# Shaping a nanobody against a Mesomycoplasma thioredoxin

Our target was a thioredoxin from Mesomycoplasma, one of a family of small redox proteins. The site lay around its two-cysteine motif, taking in a helix and neighbouring loops and strands.

The target sequence: MPTFNLSTTEEILSKIKSSKAAILVFHQPGCGMCVMFDTTIEETSAQYPELDIIRFNIRENIQYAREEGITGTPTTFFYKDGKLVAKEIGYFKIEKMSAILKEKSIF

The starting nanobody: EVQLVESGGGLVQTGDSLRLSCAASGSNFSSSNAAWFRQAPGKQRELVARVFDDGDTGYADFAKVRFTISRDTAKQTVYLQMSSLRPEDTAVYYCAVFEGLREYWGQGTQVTVSS

Folding the sequences together gives this model.
């Protein structure tokens, strides 16, 4: 259920702060790898219903993307109890998603 | 630099089969992920099927039963076998290759399915 499309810095930070487990996915229009990654995101949502998934279109807030050091899309930030614990750049499969979530004790 | 050339499109009838090919030239094709996308007039480009560098495949829901993606690493070619074609499959089909954060796209091949 909890996939969120947020664009303002305040919305994103507020959602991260209120979530026990969250990922922030940086994406943009025209990004073919982002379209491929949406399949991994759908699988993640199904397998981890307690995980808050925040999708952020970097073109809607370029300043925030720059402040977070985003060099490409998709990029995924992993949060546990509001704290950033991992970053992954590029496409990856559900198996790697699950491994990171376990390794960082998010689940 | 990777260059992609799609082929195999054309005009076919409902129920026909068609095999699309995407020949890649340049480095690193065998270590890259590949996909087929399509774009119908007035619609957004959508994923059809993908194949990963380890051989795993994935499909959009509309393609799961009727389409098969495959790759031949020796020929640096990716294929989309389409069967039971319908008028709604009419689109330009694009091959894409993904290497790290780089995306490479072909120019597309038209598939038109008449009723």
């Amino acid at each position: 259920m909890p996939t969120f499309n947020l664009s303002t810095t305040e919305e994103i930070l507020s959602k991260i702060k209120s979530s026990k487990a969250a990922i922030l996915v940086f994406h943009q229009p025209g990004c073919g790898m982002c379209v491929m990654f949406d399949t991994t995101i759908e699988e993640t949502s199904a397998q981890y219903p307690e995980l808050d998934i925040i999708r952020f279109n970097i073109r809607e807030n370029i300043q925030y993307a720059r402040e977070e050091g985003i060099t490409g899309t998709p990029t995924t930030f992993f949060y546990k109890d509001g704290k950033l614990v991992a970053k992954e750049i590029g496409y990856f499969k559900i198996e790697k998603m699950s491994a990171i979530l376990k390794e960082k004790s998010i689940f | 630099e990777v260059q992609l050339v799609e082929s195999g499109g054309g005009l076919v009838q409902t129920g026909d089969s068609l095999r699309l090919s995407c020949a890649a030239s340049g480095s690193n094709f065998s270590s890259s992920n590949a996909a087929w996308f399509r774009q119908a007039p007035g619609k957004q480009r959508e994923l059809v099927a993908r194949v990963f560098d380890d051989g795993d495949t994935g499909y959009a829901d509309f393609a799961k039963v009727r389409f098969t993606i495959s790759r031949d690493t020796a020929k640096q070619t990716v294929y989309l076998q389409m069967s039971s074609l319908r008028p709604e499959d009419t689109a330009v089909y694009y091959c894409a290759v993904f290497e790290g954060l780089r995306e490479y796209w072909g120019q597309g091949t038209q598939v038109t399915v008449s009723s």

Structures and outcomes alike came from evaluating computer-generated interfaces, so nothing here was measured. Residues are numbered sequentially along each chain, not by an antibody scheme. Every substitution was in the nanobody, and each trial was built on and compared with the running best.

## Trial 1

We began with Leu101Ala in CDR3, where leucine lay against the target's Ile89. The change was predicted to hurt binding. No reliable pose emerged, perhaps because alanine was too short to cover that hydrophobic neighbour.

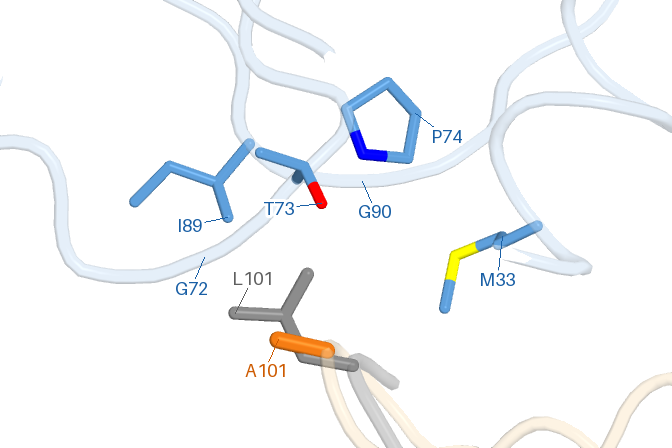
Leu101Ala near Gly72, Thr73 and Ile89, with the old side chain gray, the new one orange and target residues blue. The close-ups each come from a single predicted structure, whose polar contacts are dashed; some don't hold up in repeat predictions, and the text doesn't count them.

## Trial 2

Arg50Gly removed a CDR2 side chain resting on the target's Met36 and Thr39, while Leu101Arg replaced the partner of its Ile89. Predicted binding was weaker, and the pose uncertain. Lost packing or a charge beside isoleucine could have been responsible.

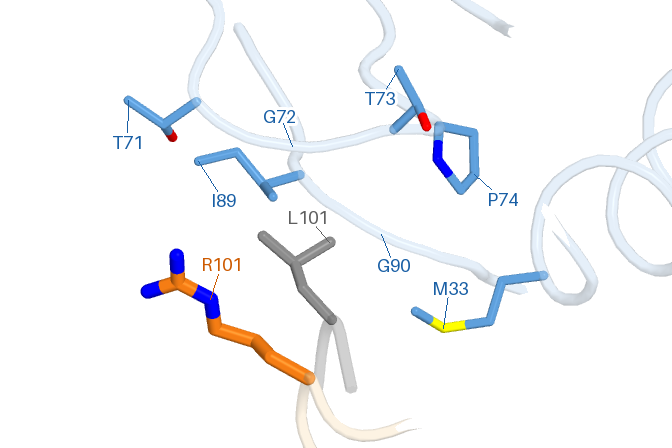
Leu101Arg near the target's Thr73 and Ile89.

## Trial 3

Phe52Gln altered a CDR2 ring touching the target's Met36, Tyr91 and Lys93. Glu103Thr shortened a CDR3 residue hydrogen-bonded to the target backbone at Gly32 and Met33. With both installed, the nanobody was expected to prove a far inferior binder. The model found no convincing arrangement; threonine may have been unable to reach that backbone.

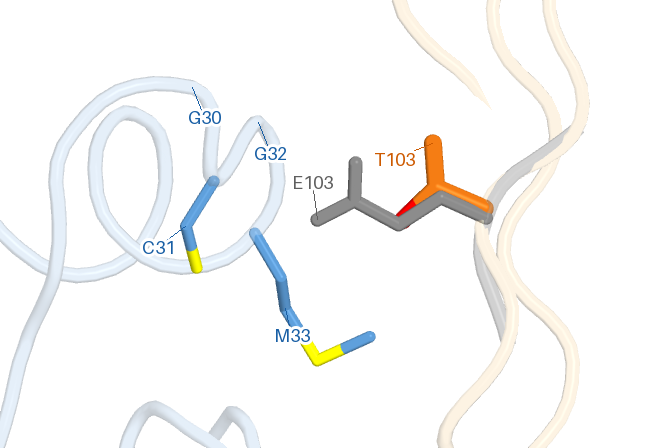
Glu103Thr, laid onto the earlier pose, near the target's Cys31, Gly32 and Met33.

## Trial 4

Gly100Pro replaced a CDR3 glycine that just grazed the target's Met33. By prediction, it disfavored complex formation and left the pose unresolved. Proline may have restricted a loop that needed glycine's freedom.

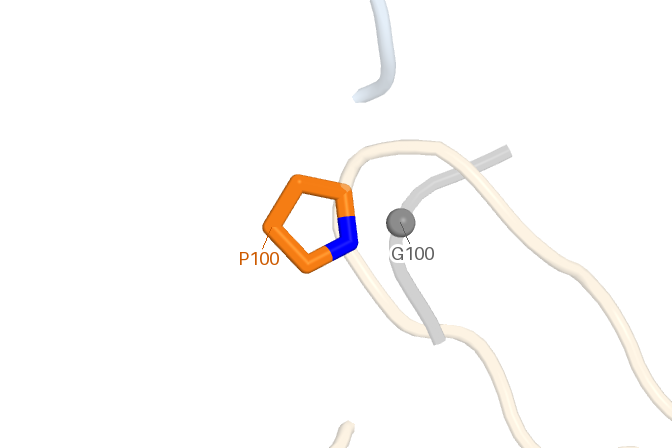
Gly100Pro, with no target residue close enough to draw.

## Trial 5

Asp54Glu lengthened a CDR2 acid salt-bridged to the target's Lys93. Phe98Lys replaced a CDR3 ring seated on its Gly32, Met33 and Met36. Together they were predicted to hurt binding badly. No dependable pose remained, plausibly because a charge suited those methionines poorly.

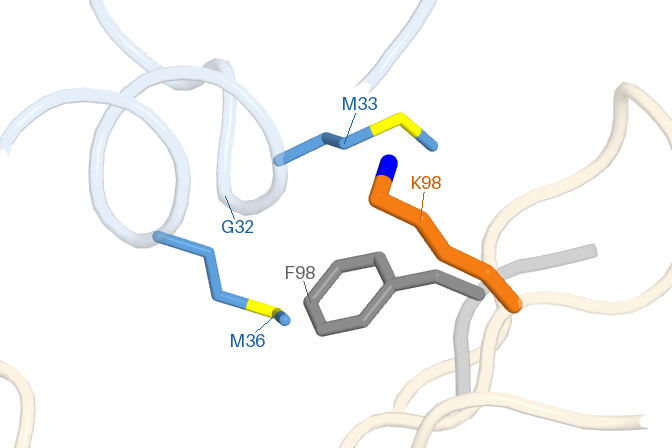
Phe98Lys, laid onto the earlier pose, near the target's Gly32, Met33 and Met36.

## Trial 6

Next came Ala35Pro, at a CDR1 position brushing the target's Met36, with Phe98His and Leu101Ser at the contacts with its methionines and Ile89. Computed binding was much weaker, with no settled pose. Two hydrophobic contacts had turned polar, a possible cause.

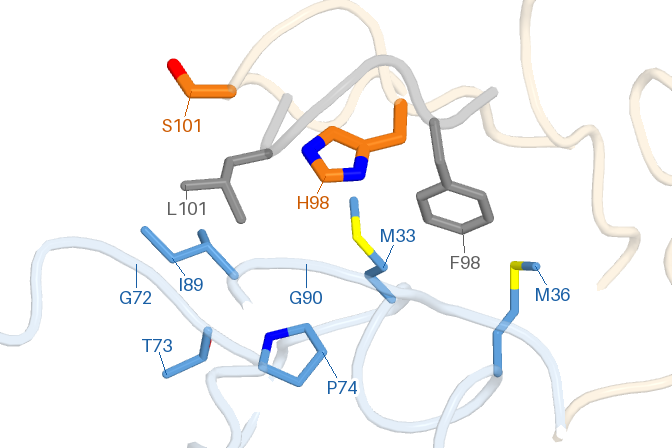
Leu101Ser and Phe98His, laid onto the earlier pose, near the target's Met33, Met36 and Ile89.

## Trial 7

Asn33Ile changed a CDR1 residue at the fringe of the target's Met36 and Tyr91, while Phe98Val and Leu101Lys revisited the same CDR3 contacts. The result was a far inferior binder in the model, and could not be placed reliably. Reduced hydrophobic coverage by CDR3 may have explained it.

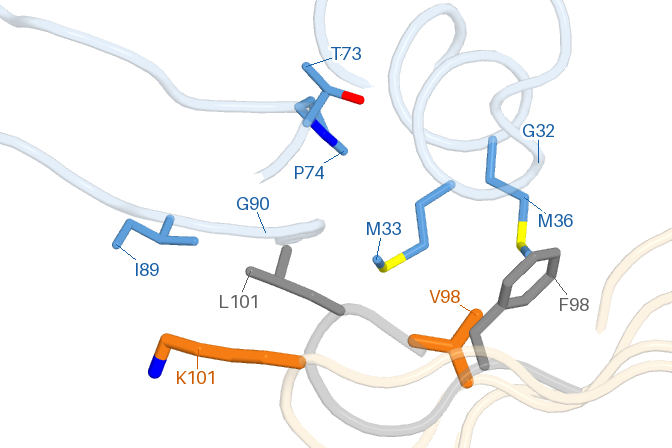
Leu101Lys and Phe98Val near the target's Met33, Met36 and Ile89.

## Trial 8

Asn33Pro changed that same fringe residue, and Arg50Trp the one lying on the target's Met36 and Thr39. The pair was predicted to favor complex formation and became the running best.

Pro33 now sat against Met36, Trp50 kept arginine's partners, and the framework's Leu47 reached the target's Val35. Nonpolar rings probably suited this helix face, though neither substitution could be credited alone.

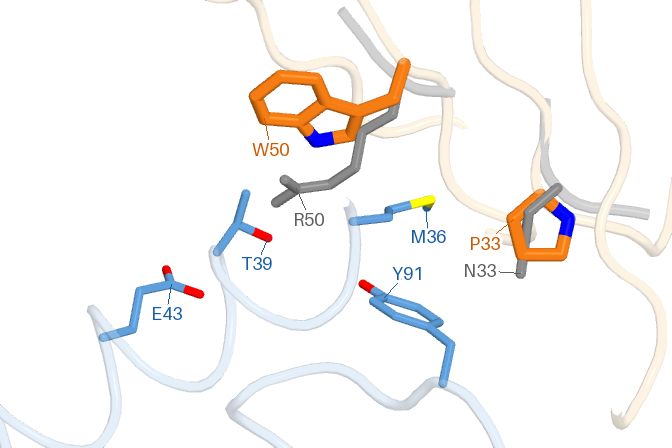
Arg50Trp and Asn33Pro near the target's Met36, Thr39 and Tyr91.

## Trial 9

Phe52Tyr added a hydroxyl to the ring beside the target's Met36, Tyr91 and Lys93, and Phe98Arg replaced the ring over its methionines. These changes were predicted to hurt binding severely, and gave no trustworthy pose. As with lysine, charge at 98 was a reasonable suspect.

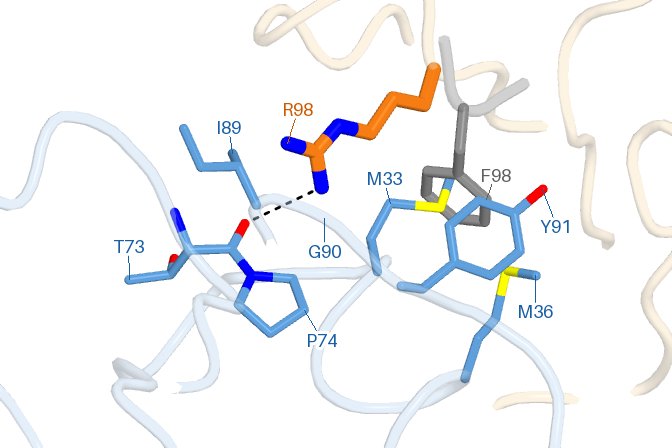
Phe98Arg near the target's Met33, Met36 and Tyr91.

## Trial 10

Ala35Pro changed a residue then without a steady partner. Phe52Glu replaced the ring on the target's Met36, Tyr91 and Lys93, and Leu101Trp enlarged the residue on its Gly72 and Ile89. Predicted binding was much stronger, and all three were carried forward.

Pro35 met Met36, while Glu52 hydrogen-bonded to Tyr91 and lay against Lys93, whose charge may have welcomed an acid. Trp101 added the target's Thr71 and Thr73, although Leu47 lost Val35. This trial could not apportion the gain.

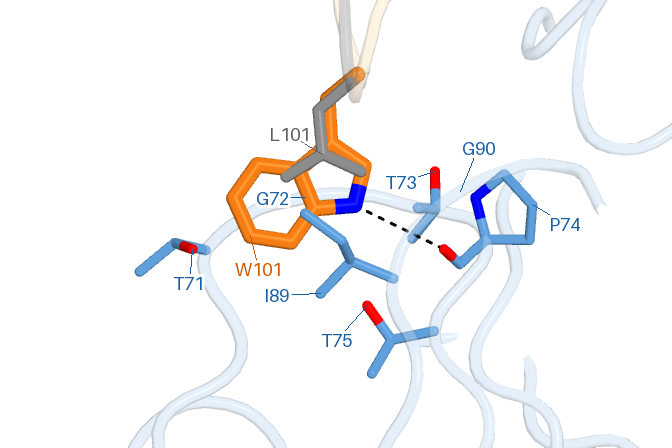
Leu101Trp near the target's Thr71, Gly72, Thr73 and Ile89.

## Trial 11

Asp54Glu and Asp56Glu lengthened two acids paired with the target's Lys93, while Gly100Phe added bulk near its Met33 and Gly90. With these installed, we expected an inferior binder from the calculation.

Glu56 kept its salt bridge, but Glu54 did not. Phe100 gained no real contact, and Trp101 lost the target's Gly72. Side-chain length apparently mattered as well as charge.

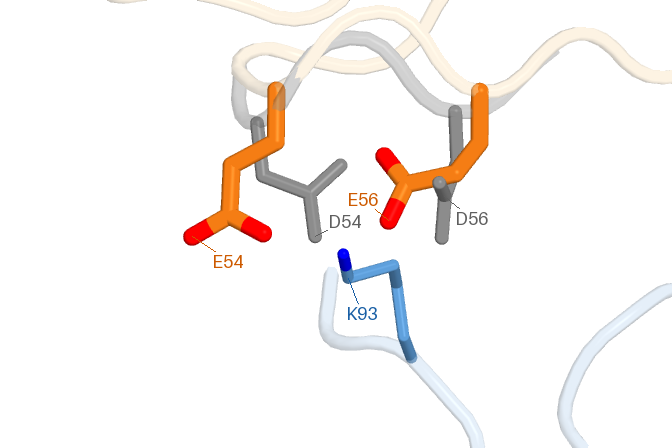
Asp56Glu and Asp54Glu near the target's Lys93.

## Trial 12

Trp101Phe shrank the ring on the target's 71–73 loop and Ile89, and Glu103Gln neutralized the acid bonded to its Gly32 and Met33 backbone. In the model, this disfavored complex formation.

Phe101 kept the same partners, but Gln103 held only the Gly32 hydrogen bond. A carboxylate may have been better suited to the exposed backbone amides at the helix's start.

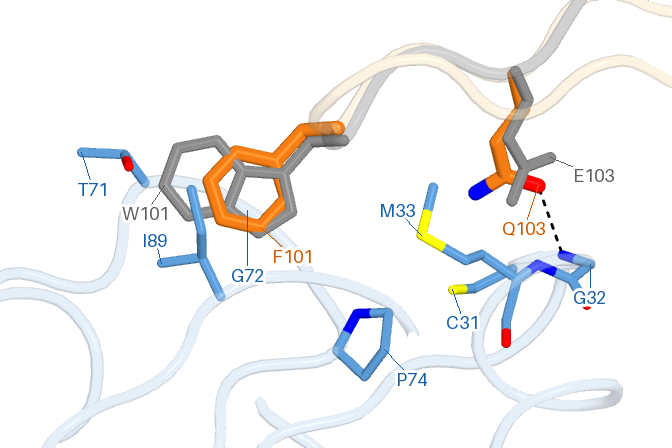
Trp101Phe and Glu103Gln near the target's Gly32, Met33 and Ile89.

## Trial 13

Phe98Val, now alone, replaced the ring on the target's Gly32, Met33 and Met36. The change was predicted to hurt binding greatly, and no clear pose survived. Hydrophobicity seemed insufficient without the ring's breadth.

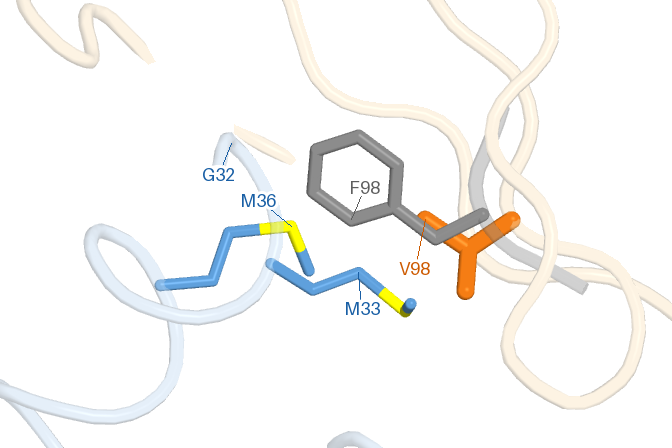
Phe98Val near the target's Gly32, Met33 and Met36.

## Trial 14

Glu52Arg reversed the charge beside the target's Tyr91 and Lys93, and Asp54Leu removed an acid bridging to that lysine. Modelled binding afterwards was far weaker.

Arg52 paired with the target's Glu43 instead, Leu54 had no stable partner, and Pro35 lost Met36. The new salt bridge apparently could not replace the network around Lys93.

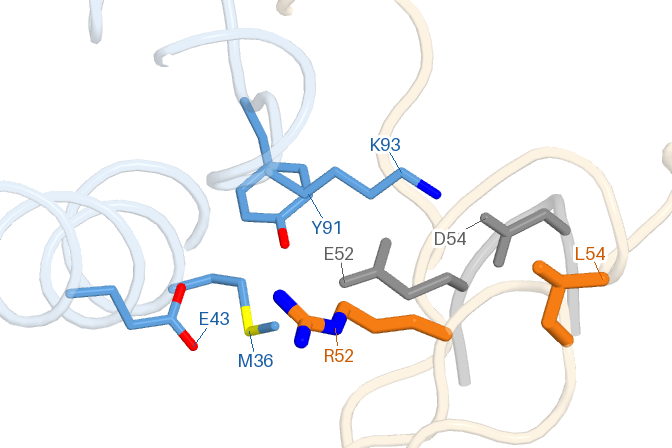
Glu52Arg and Asp54Leu near the target's Glu43, Tyr91 and Lys93.

## Trial 15

Glu52Asp shortened the acid bonded to the target's Tyr91, and Phe98Ile put a branched chain over its methionines. With both installed, the nanobody was predicted to be far inferior, and its placement was uncertain. Given valine's result, losing the ring may have sufficed.

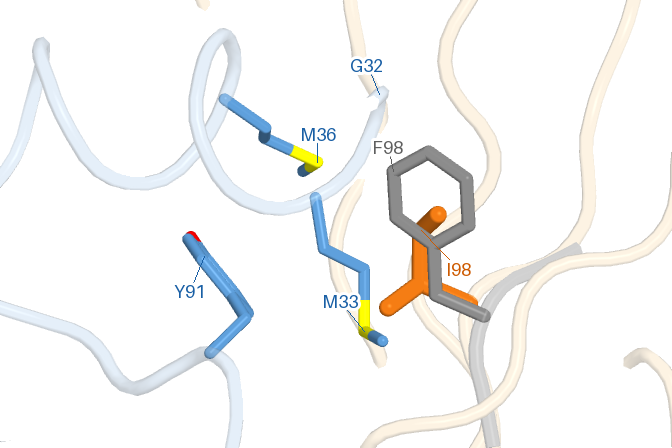
Phe98Ile near the target's Gly32, Met33 and Met36.

## Trial 16

Pro35Met replaced a compact contact with the target's Met36. It was computed to disfavor complex formation strongly. Met35 still touched Met36, but the nanobody's Pro33 lost the target's Tyr91. Extra bulk may have shifted CDR1, though the contacts hardly explained so large an effect.

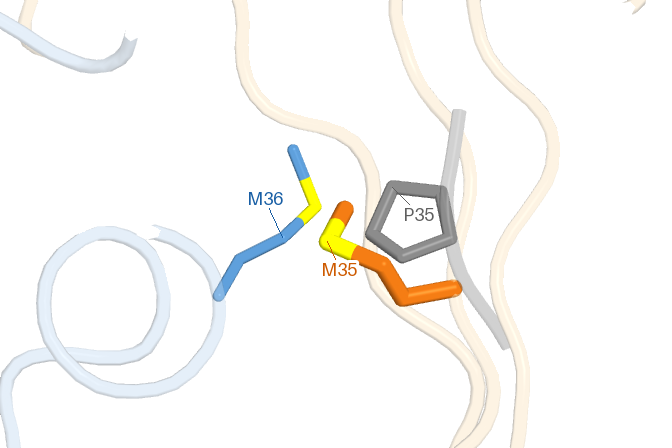
Pro35Met near the target's Met36.

## Trial 17

Trp101Leu restored leucine where tryptophan covered the target's 71–73 loop and Ile89. The change was predicted to help binding and joined the running best.

Leucine gave up Thr71 but kept the rest, so fit may have counted for more than area. This also pointed to Pro35 and Glu52, jointly, as the source of the gain in trial 10.

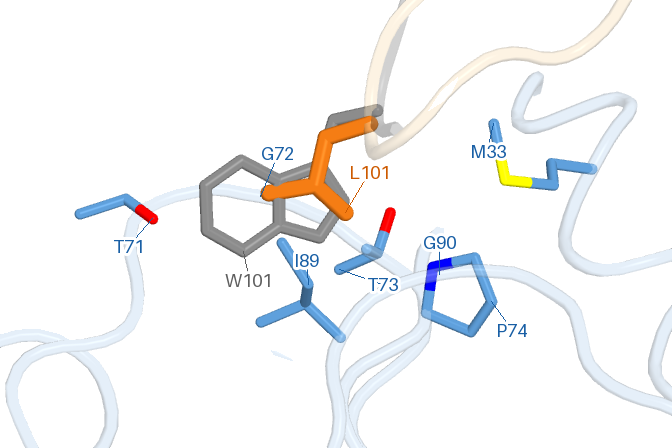
Trp101Leu near the target's Thr71, Gly72, Thr73 and Ile89.

## Trial 18

Glu52Tyr replaced the acid at the target's Tyr91 and Lys93, Gly100Glu a glycine skimming its Met33, Gly90 and Tyr91, and Leu101Phe the contact with its Gly72, Thr73 and Ile89. Predicted binding was much weaker.

Yet Tyr52 kept the hydrogen bond and added Met36, Phe101 kept leucine's partners, and Glu100 still grazed Met33. The contacts offered little explanation; losing the acid or the glycine might have mattered.

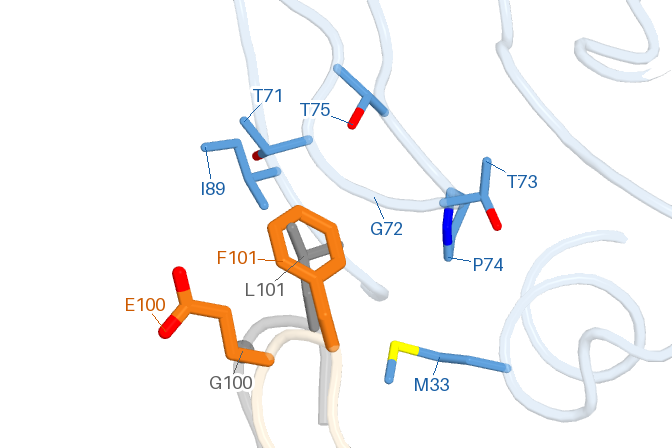
Leu101Phe and Gly100Glu near the target's Met33, Thr73 and Ile89.

## Trial 19

Phe98His, alone, changed the ring on the target's Gly32, Met33 and Met36. With it installed, the nanobody was expected to prove a far inferior binder.

His98 retained only Met33, while Leu101 lost the target's Thr73 and Glu103 its packing on Met33. A smaller, more polar ring seemingly loosened the surrounding interface too.

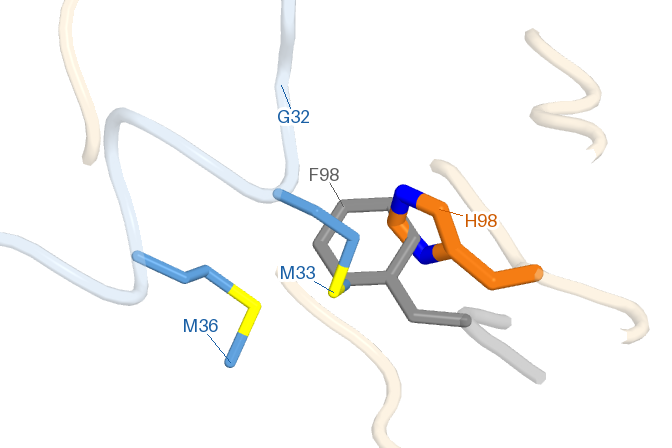
Phe98His near the target's Gly32, Met33 and Met36.

## What this target wants

The overall best came from trial 17 and carried Asn33Pro, Ala35Pro, Arg50Trp and Phe52Glu. It had a confidently modelled interface and was predicted to bind far better than the start.

Its sequence: EVQLVESGGGLVQTGDSLRLSCAASGSNFSSSPAPWFRQAPGKQRELVAWVEDDGDTGYADFAKVRFTISRDTAKQTVYLQMSSLRPEDTAVYYCAVFEGLREYWGQGTQVTVSS

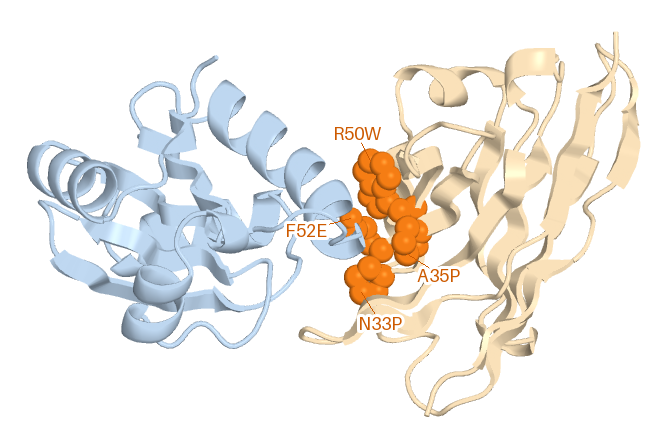
The final complex, with the target pale blue, the nanobody pale orange and side chains differing from the start as orange spheres.

The predictions favored nonpolar cover for the target's helix: Phe98 over Gly32, Met33 and Met36, with Pro33, Pro35 and Trp50 around Met36. The framework's Phe37, Leu47 and Trp105 also touched this helix, but were never varied. Against the target's Ile89, leucine at 101 fared better than alanine or tryptophan.

At the edges, they favored acids, though these were only tested in combinations: Glu103 at the target's Gly32 and Met33 backbone, Glu52 at its Tyr91, and Asp54 and Asp56 at its Lys93. Asp56 also sat near the target's like-charged Glu95.

They argued against replacing Phe98 or Gly100, putting a long side chain at 35, or bringing positive charge to 52. More contacts alone did not make a better predicted binder.